Researcher: The target is a catechol 2,3-dioxygenase-like lactoylglutathione lyase family enzyme: MITGMTIATAWVLDQESAKRFYTEKLGFEVRTDTTVGDFRWLTVGAKNQPDLELTLMEPKPPSLDPESAEQVRALVAKGVLGAGVFSTDDCHATYRELSARGVTFLQEPTNRPYGIEALLRDDSGNWYSLNQPHEQLDTDAEWGECIET

The starting design is an 83-residue minibinder: SISFFDFFQSNDFEDVLEAIRGMLAFLDNQPHRDNEEGRELYREIAQLLEDIKAEGEHSEEEEEEFLEEVEPLLRALIEALSR

Folding the sequences together gives this model.
């Protein structure tokens, strides 16, 4: 049986820029940041979720062959990749705090059937949903629209 | 970022072992790779990890010896996978 996910990957264009963004802007903690040769193993995690890490990885050898790395880098920079869903206890308060820190939002907090949702973009172009779940579905709320970039 | 040895001296040894395991798992999950030299290096590093875990208890000297042995293997693995 699968017992959980322990490490997930976020492809980033510049690991140092991403380290600063994820820690200083999003409030993640650095778990590992070490370099062997020219390979930097950089992971971050949310304070209240110690058993899941996000590796902030540049698309380049050894993590990807040169051709695949080029393709991934282009898609990330294009801004079309959703990298995941973050949870929050208060989407409006979190939106205000992260906006004050300079985080770009593609969507302000909006009521959806599944929760109050905002959409943010990281420094590389990945986007994330920031969701405050409802205890029950709100069947009167509108479903989201596609993001055009 | 900090060097491999500086990272390990700044962290609990168990966290260091977990970081090494994470690096190996990430690098091994690149399925487009077929690299005999890389496979041999994975086996050597995995054996070192198994050996140090099997003891369960170890001195600071044993921890340092482990790190001195594993770092060049990790470096060699990364170089082998990068060509």

Where do they meet?

Modeller: The site spans target strands, including T32 to V36, F39, W41 and M57, and the target loop around P62. The binder's N-terminus hydrogen-bonds to target T34 and T35, while helices 1, 2 and 4 supply hydrophobic side chains. All structures and outcomes here are computed, not measured. Each variant is compared with the reference, the best design so far.

Researcher: In helix 2, F26 contacts target W41, T55, M57 and S63, and L27 contacts target F39 and P62. In helix 4, R75 grazes target V36 and G37. What happens with F26I+L27Y+R75F?

Modeller: Predicted binding falls sharply. No reliable pose emerges, so contacts cannot identify the cause. The starting design remains the reference.

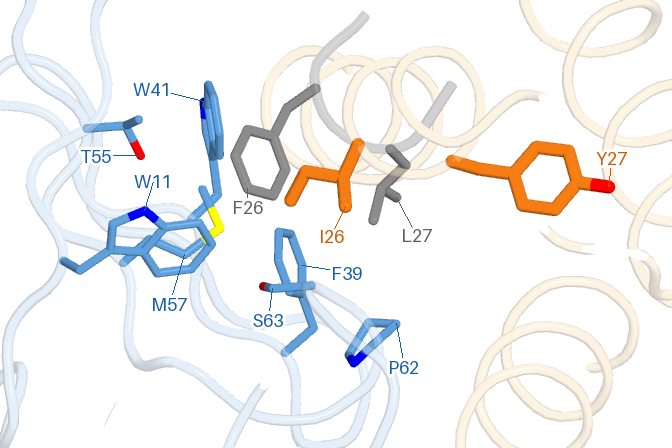
F26I and L27Y near target F39, W41 and P62, with old side chains gray, new ones orange and target residues blue. In every panel, a dashed line is a polar contact in that particular model; the text goes by what most predictions agree on, which may be fewer bonds.

Researcher: Loop residue S1 hydrogen-bonds to target T35 and touches target R40, loop residue R33 bonds to target P62's backbone, and helix 4's I78 contacts target V36, F39 and P62. Does S1D+R33Y+I78T reduce affinity?

Modeller: No, predicted affinity seems steady. D1 keeps its contacts despite the like charge of target D33, Y33 disengages, and T78 retains only target F39. New packing by L74 and R75 may compensate.

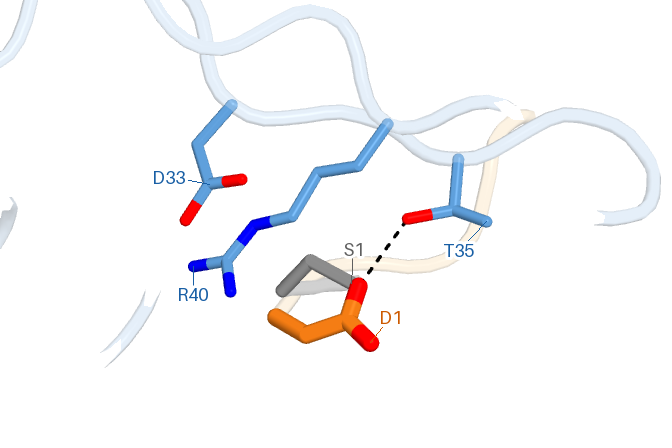
S1D beside target D33, T35 and R40.

Researcher: M23 in helix 2 rests on target F39 and W41, and I78 shares that phenylalanine. M23I+I78Y: good idea or bad idea?

Modeller: Bad idea; modelled binding drops. I23 keeps both partners, while Y78 trades target V36 for target G37 and D38. Tyrosine may be too bulky there, though branching at 23 could also hurt.

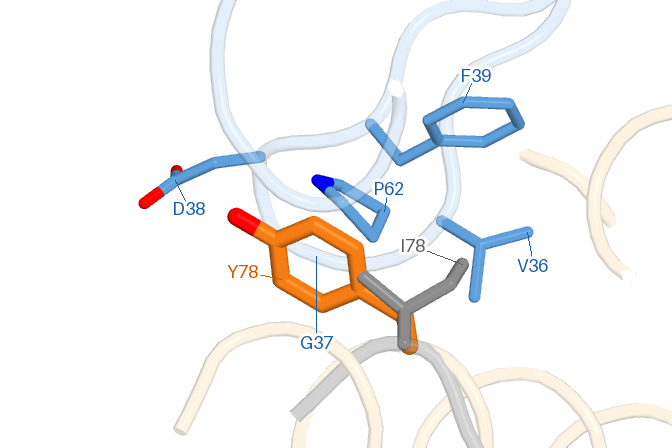
I78Y near target V36, G37, D38, F39 and P62.

Researcher: F26 lies across the target strands, R33 bonds to target P62, and helix 4's S82 brushes target P61 and P62. What does F26I+R33P+S82E do?

Modeller: Predicted binding decreases, and the pose shifts. I26 loses target T55 and S63, P33 makes no lasting contact, and E82 meets both prolines but approaches target D38. Lost aromatic coverage and charge repulsion are both plausible causes.

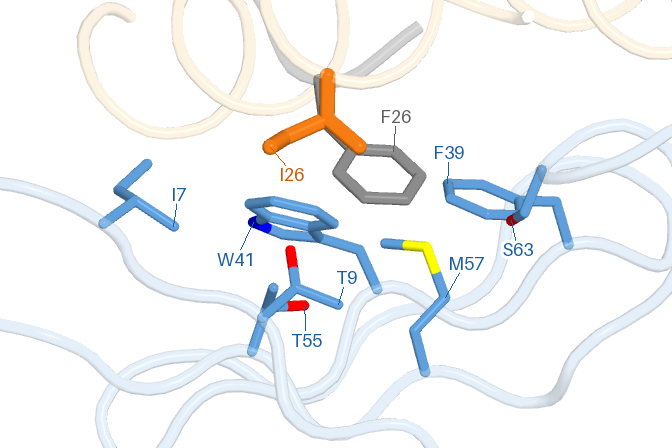
F26I near target W41, T55, M57 and S63.

Researcher: L27 sits against target F39 and P62, and R75 skims target V36 and G37. Does L27S+R75S weaken binding?

Modeller: No, computed affinity holds. S27 only brushes the target loop, and S75 loses contact. The binder shifts, giving up some N-terminal bonds while F7 gains packing and a backbone bond with target G37, which may offset the losses.

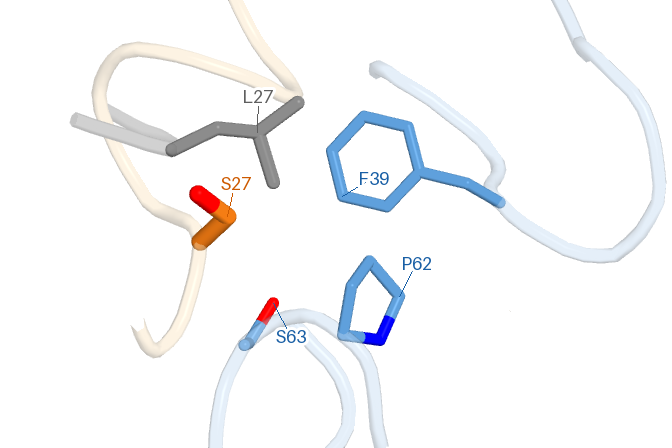
L27S beside target F39, P62 and S63.

Researcher: I2, in the N-terminal loop, bonds through its backbone to target T34 and T35. Helix 2's A19 lightly touches target T32 and W41. Is I2P+A19S a good or bad idea?

Modeller: Neither, really; predicted binding holds steady. P2 loses the bond to target T34 but meets target D33, and S19 hydrogen-bonds to target T32. It looks like an even trade.

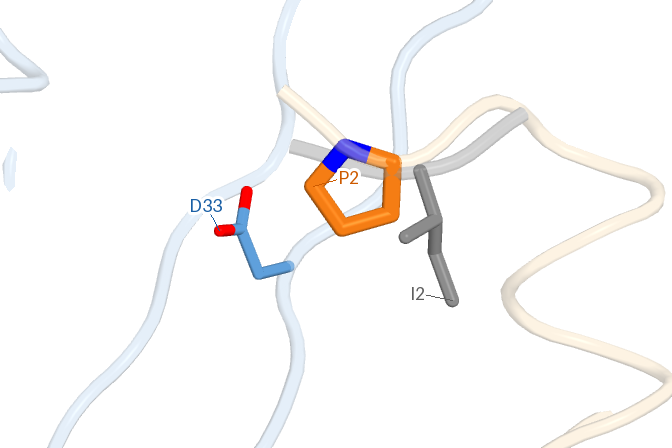
I2P beside target D33.

Researcher: F7 in helix 1 covers target T32 and T34, while R75 just reaches target V36. What happens with F7H+R75K?

Modeller: Binding is predicted to decrease. K75 contacts target V36, and H7 bonds to target D33's backbone but leaves target T32. S1 and I2 also lose hydrogen bonds. The smaller, more polar ring may cover the threonines less well.

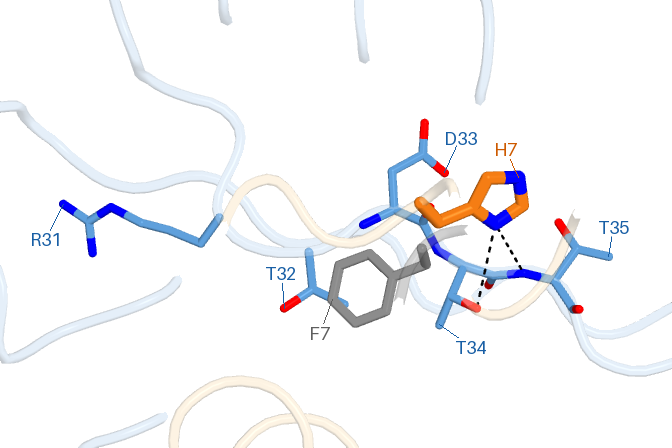
F7H along target R31 to T35.

Researcher: Loop residue S3 grazes target T34 and T35, R75 grazes target V36, and I78 packs against that valine. Does S3D+R75E+I78V reduce affinity?

Modeller: No, modelled affinity seems steady. D3 stays peripheral, E75 contacts target V36, and F4 loses its bond to target T34. V78 keeps all of isoleucine's partners, suggesting that a smaller hydrophobic residue suffices.

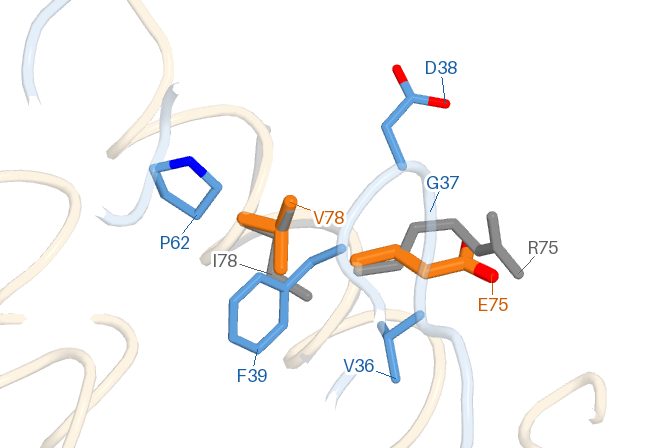
I78V and R75E near target V36, F39 and P62.

Researcher: I2 bonds to target T34 and T35, F26 lies on target W41 and its neighbours, and loop residue H32 touches target L64. What follows from I2H+F26M+H32M?

Modeller: Predicted binding stays put. H2 keeps the backbone bond to target T35, M32 disengages, and M26 retains target W41 and M57. Isoleucine kept those too, but flexible methionine may fit them better.

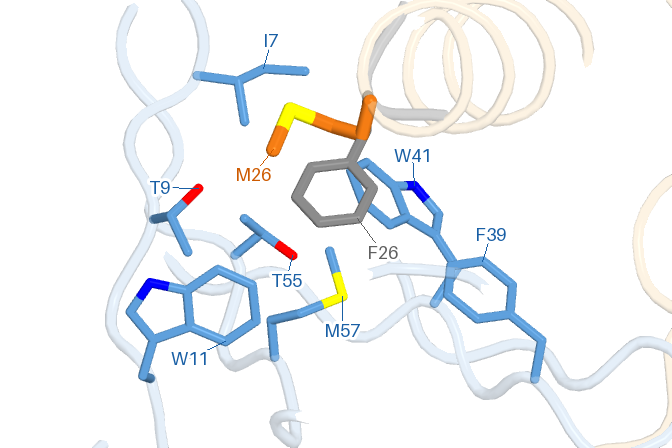
F26M near target F39, W41, T55 and M57.

Researcher: F7 covers target T32 and T34, A19 grazes target T32, and I78 meets target V36, F39 and P62. F7H+A19Q+I78T: good or bad for binding?

Modeller: Bad; computed binding drops. Q19 bonds to target T34 and H7 to target T35's backbone, but the ring's packing disappears and T78 leaves target V36. Both F7H variants lose the same N-terminal bonds, which casts suspicion on histidine without isolating it.

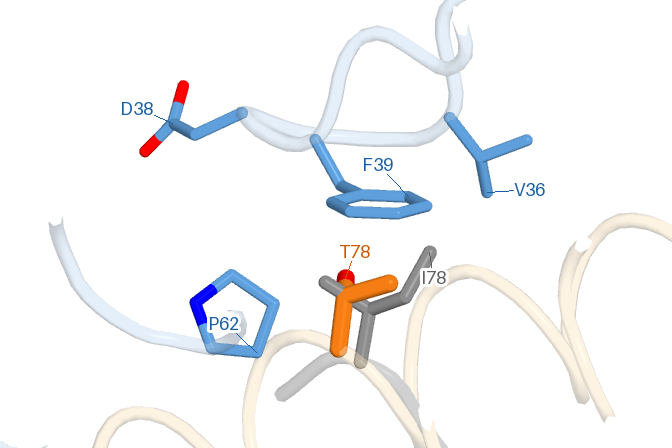
I78T near target V36, F39 and P62.

Researcher: In helix 4, L74 lightly touches target V36, and S82 skims target P61 and P62. What happens with L74H+S82P?

Modeller: Predicted binding decreases greatly, and there is no trustworthy pose to inspect. Proline could disturb the helix end, or histidine could upset hydrophobic packing.

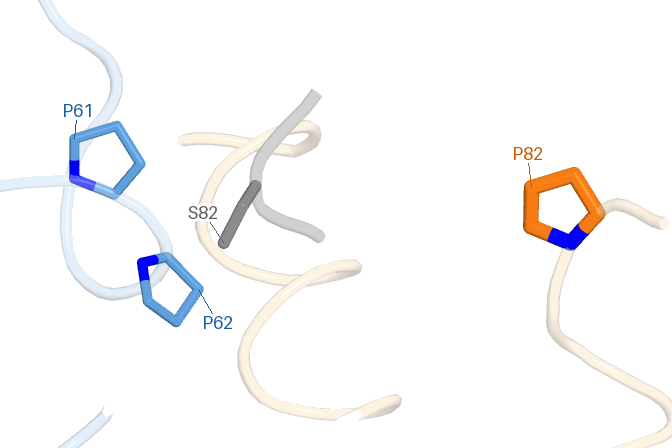
S82P near target P61 and P62, with the variant laid onto the earlier design's pose.

Researcher: R21 in helix 2 has no lasting target contact, and R75 only brushes target V36 and G37. Does R21D+R75I reduce affinity?

Modeller: No, predicted affinity increases, and this variant becomes the reference. I75 and M23 both now pack against target V36, while D21 stays off the interface. Enclosing the valine in nonpolar side chains may help, though neither mutation appears alone.

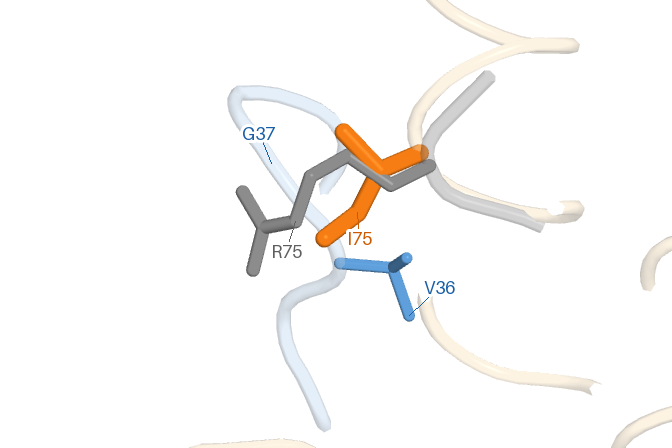
R75I beside target V36 and G37.

Researcher: In helix 1, F4 touches target V36 and bonds through its backbone to target T34 and T35. F7 covers target T32 and T34. F4L+F7Y: good idea or bad?

Modeller: Good idea; modelled affinity rises, and both mutations carry forward. L4 keeps its contacts except the bond to target T35, and Y7 covers the same threonines. The contacts don't explain the gain.

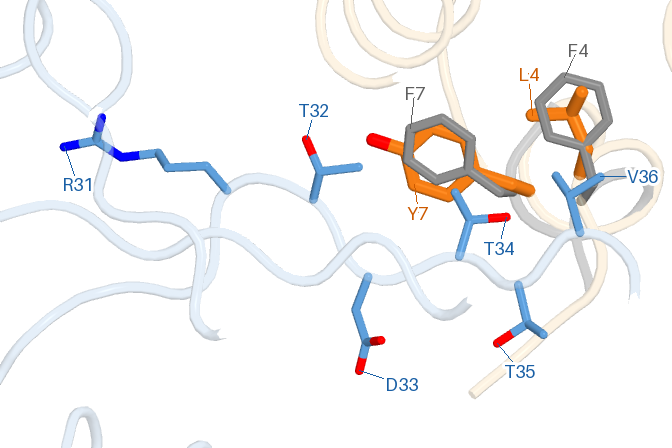
F4L and F7Y along target R31 to V36.

Researcher: S3 now makes a backbone bond to target T34, while helix 4's L81 and S82 graze target P62. What does S3G+L81V+S82A do?

Modeller: Computed binding stays put, so the reference stands. V81 and A82 settle against the target loop, but G3 and L4 lose bonds to target T34. The changes at the two ends may cancel.

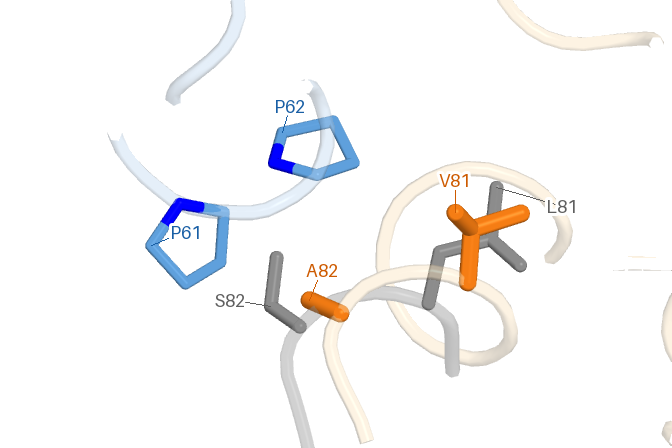
S82A and L81V beside target P61 and P62.

Researcher: I2 bonds to target T34 and T35, while helix 2's E18 and loop residue N35 have no stable target contact. Does I2P+E18R+N35Q weaken binding?

Modeller: No, predicted affinity increases, making this the reference. P2 keeps both backbone bonds, and R18 and Q35 remain uninvolved. Y7 gains target D33, and H32 gains target L64. Proline may steady the terminus, but I2P+A19S was neutral, so context or the other mutations may matter.

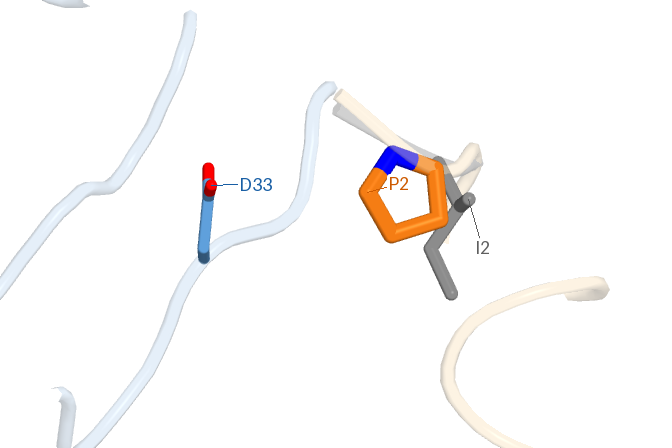
I2P next to target D33.

Researcher: S3 has its backbone bond to target T34, and helix 2's D28 lies off the interface. S3P+D28K: good or bad?

Modeller: Bad; expected binding drops. P3 loses that bond, although L4 gains one to target T35, and K28 makes no lasting contact. Glycine lost the same bond in a neutral variant, so proline's rigidity or the charge reversal seems a likelier cause.

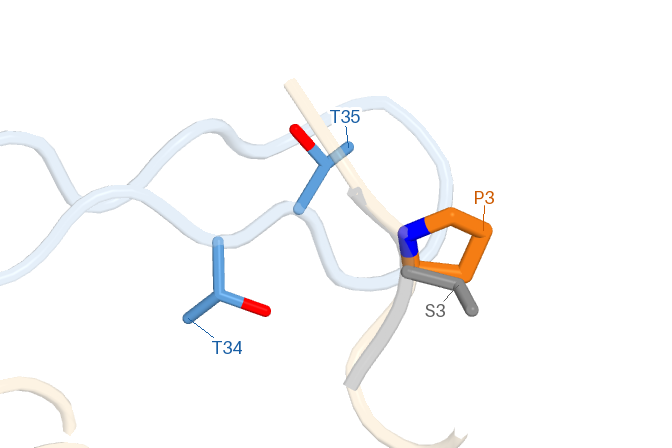
S3P beside target T34 and T35.

Researcher: P2 bonds to target T34 and T35, and L27 contacts target F39 and P62. What happens with P2V+L27I?

Modeller: Predicted binding decreases. V2 keeps its bonds, but I27 leaves target P62, H32 loses its bond there, and M23 and F26 lose target F39. Since serine was tolerated at 27, isoleucine's branching may be disturbing its neighbours. Losing proline could also contribute.

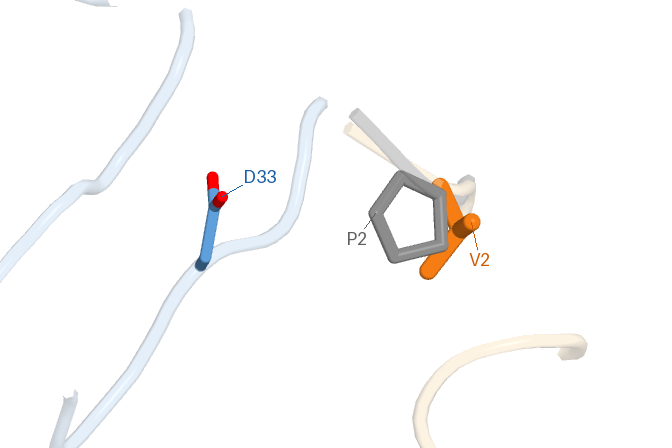
P2V beside target D33.

Researcher: F26 contacts target F39, W41, T55, M57 and S63, and I78 contacts target V36, F39 and P62. Does F26Y+I78V reduce affinity?

Modeller: No, computed affinity seems steady. Y26 keeps the packing and adds a hydrogen bond to target S63. V78 leaves target V36, while I75 gains target G37. The new bond may only repay the cost of taking the hydroxyl out of water.

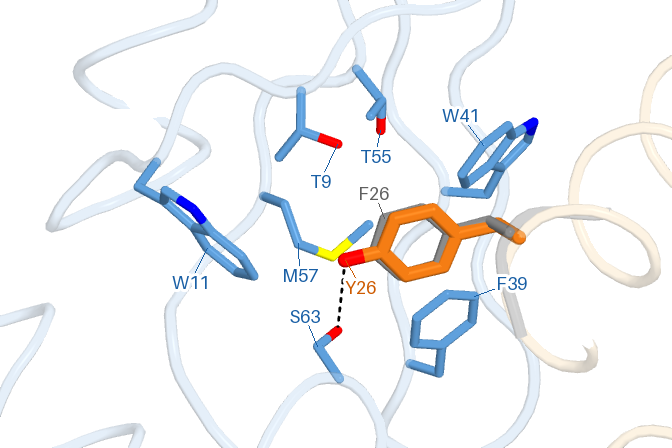
F26Y near target F39, W41, M57 and S63.

Researcher: L49 in helix 3 has no regular target contact, and I78 still meets target V36, F39 and P62. L49R+I78V: good idea or bad?

Modeller: Neither; predicted binding holds steady, and the reference stays. R49 remains off the interface. V78 again gives up target V36 as I75 gains target G37, possibly compensating.

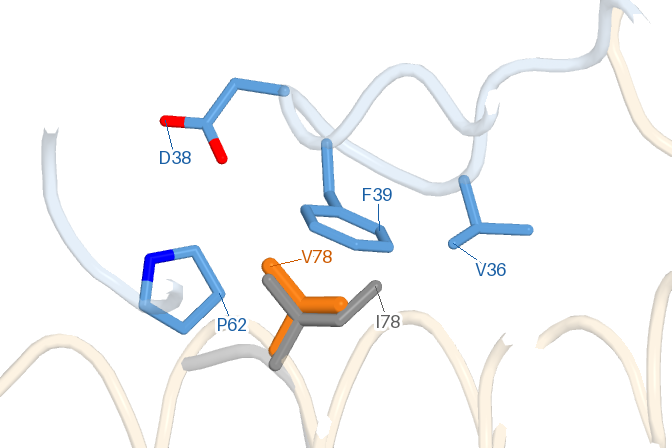
I78V near target V36, F39 and P62.

Researcher: Which design comes out best overall?

Modeller: The one carrying I2P+F4L+F7Y+E18R+R21D+N35Q+R75I, with a confidently modelled interface and far better predicted binding than the start: SPSLFDYFQSNDFEDVLRAIDGMLAFLDNQPHRDQEEGRELYREIAQLLEDIKAEGEHSEEEEEEFLEEVEPLLIALIEALSR

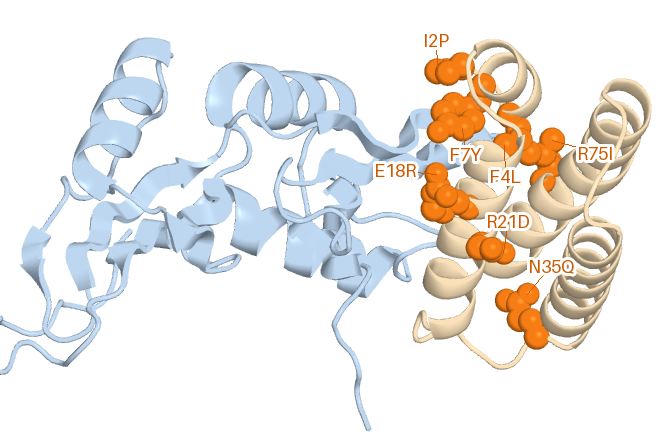
The final complex, with the target pale blue, the binder pale orange and side chains that differ from the start as orange spheres.

Researcher: What does this target want from a binder?

Modeller: The predictions favor an N-terminus that hydrogen-bonds along target D33 to T35, largely through the backbone of binder positions 2 to 4, with proline fitting at 2. Position 7 suits phenylalanine or tyrosine, and the final Y7 also bonds to target R31's backbone.

They also favor nonpolar L4, M23, I75 and I78 around target V36, with M23, F26 and L27 covering the patch formed by target F39 and W41. Q30 and H32 meet the target loop. Position 26 tolerates tyrosine or methionine, and 78 tolerates valine.

They disfavor variants with histidine at 7 or 74, isoleucine at 23, 26 or 27, tyrosine at 27 or 78, proline at 3, 33 or 82, or glutamate at 82. Each came with other mutations, so these cautions are inferences.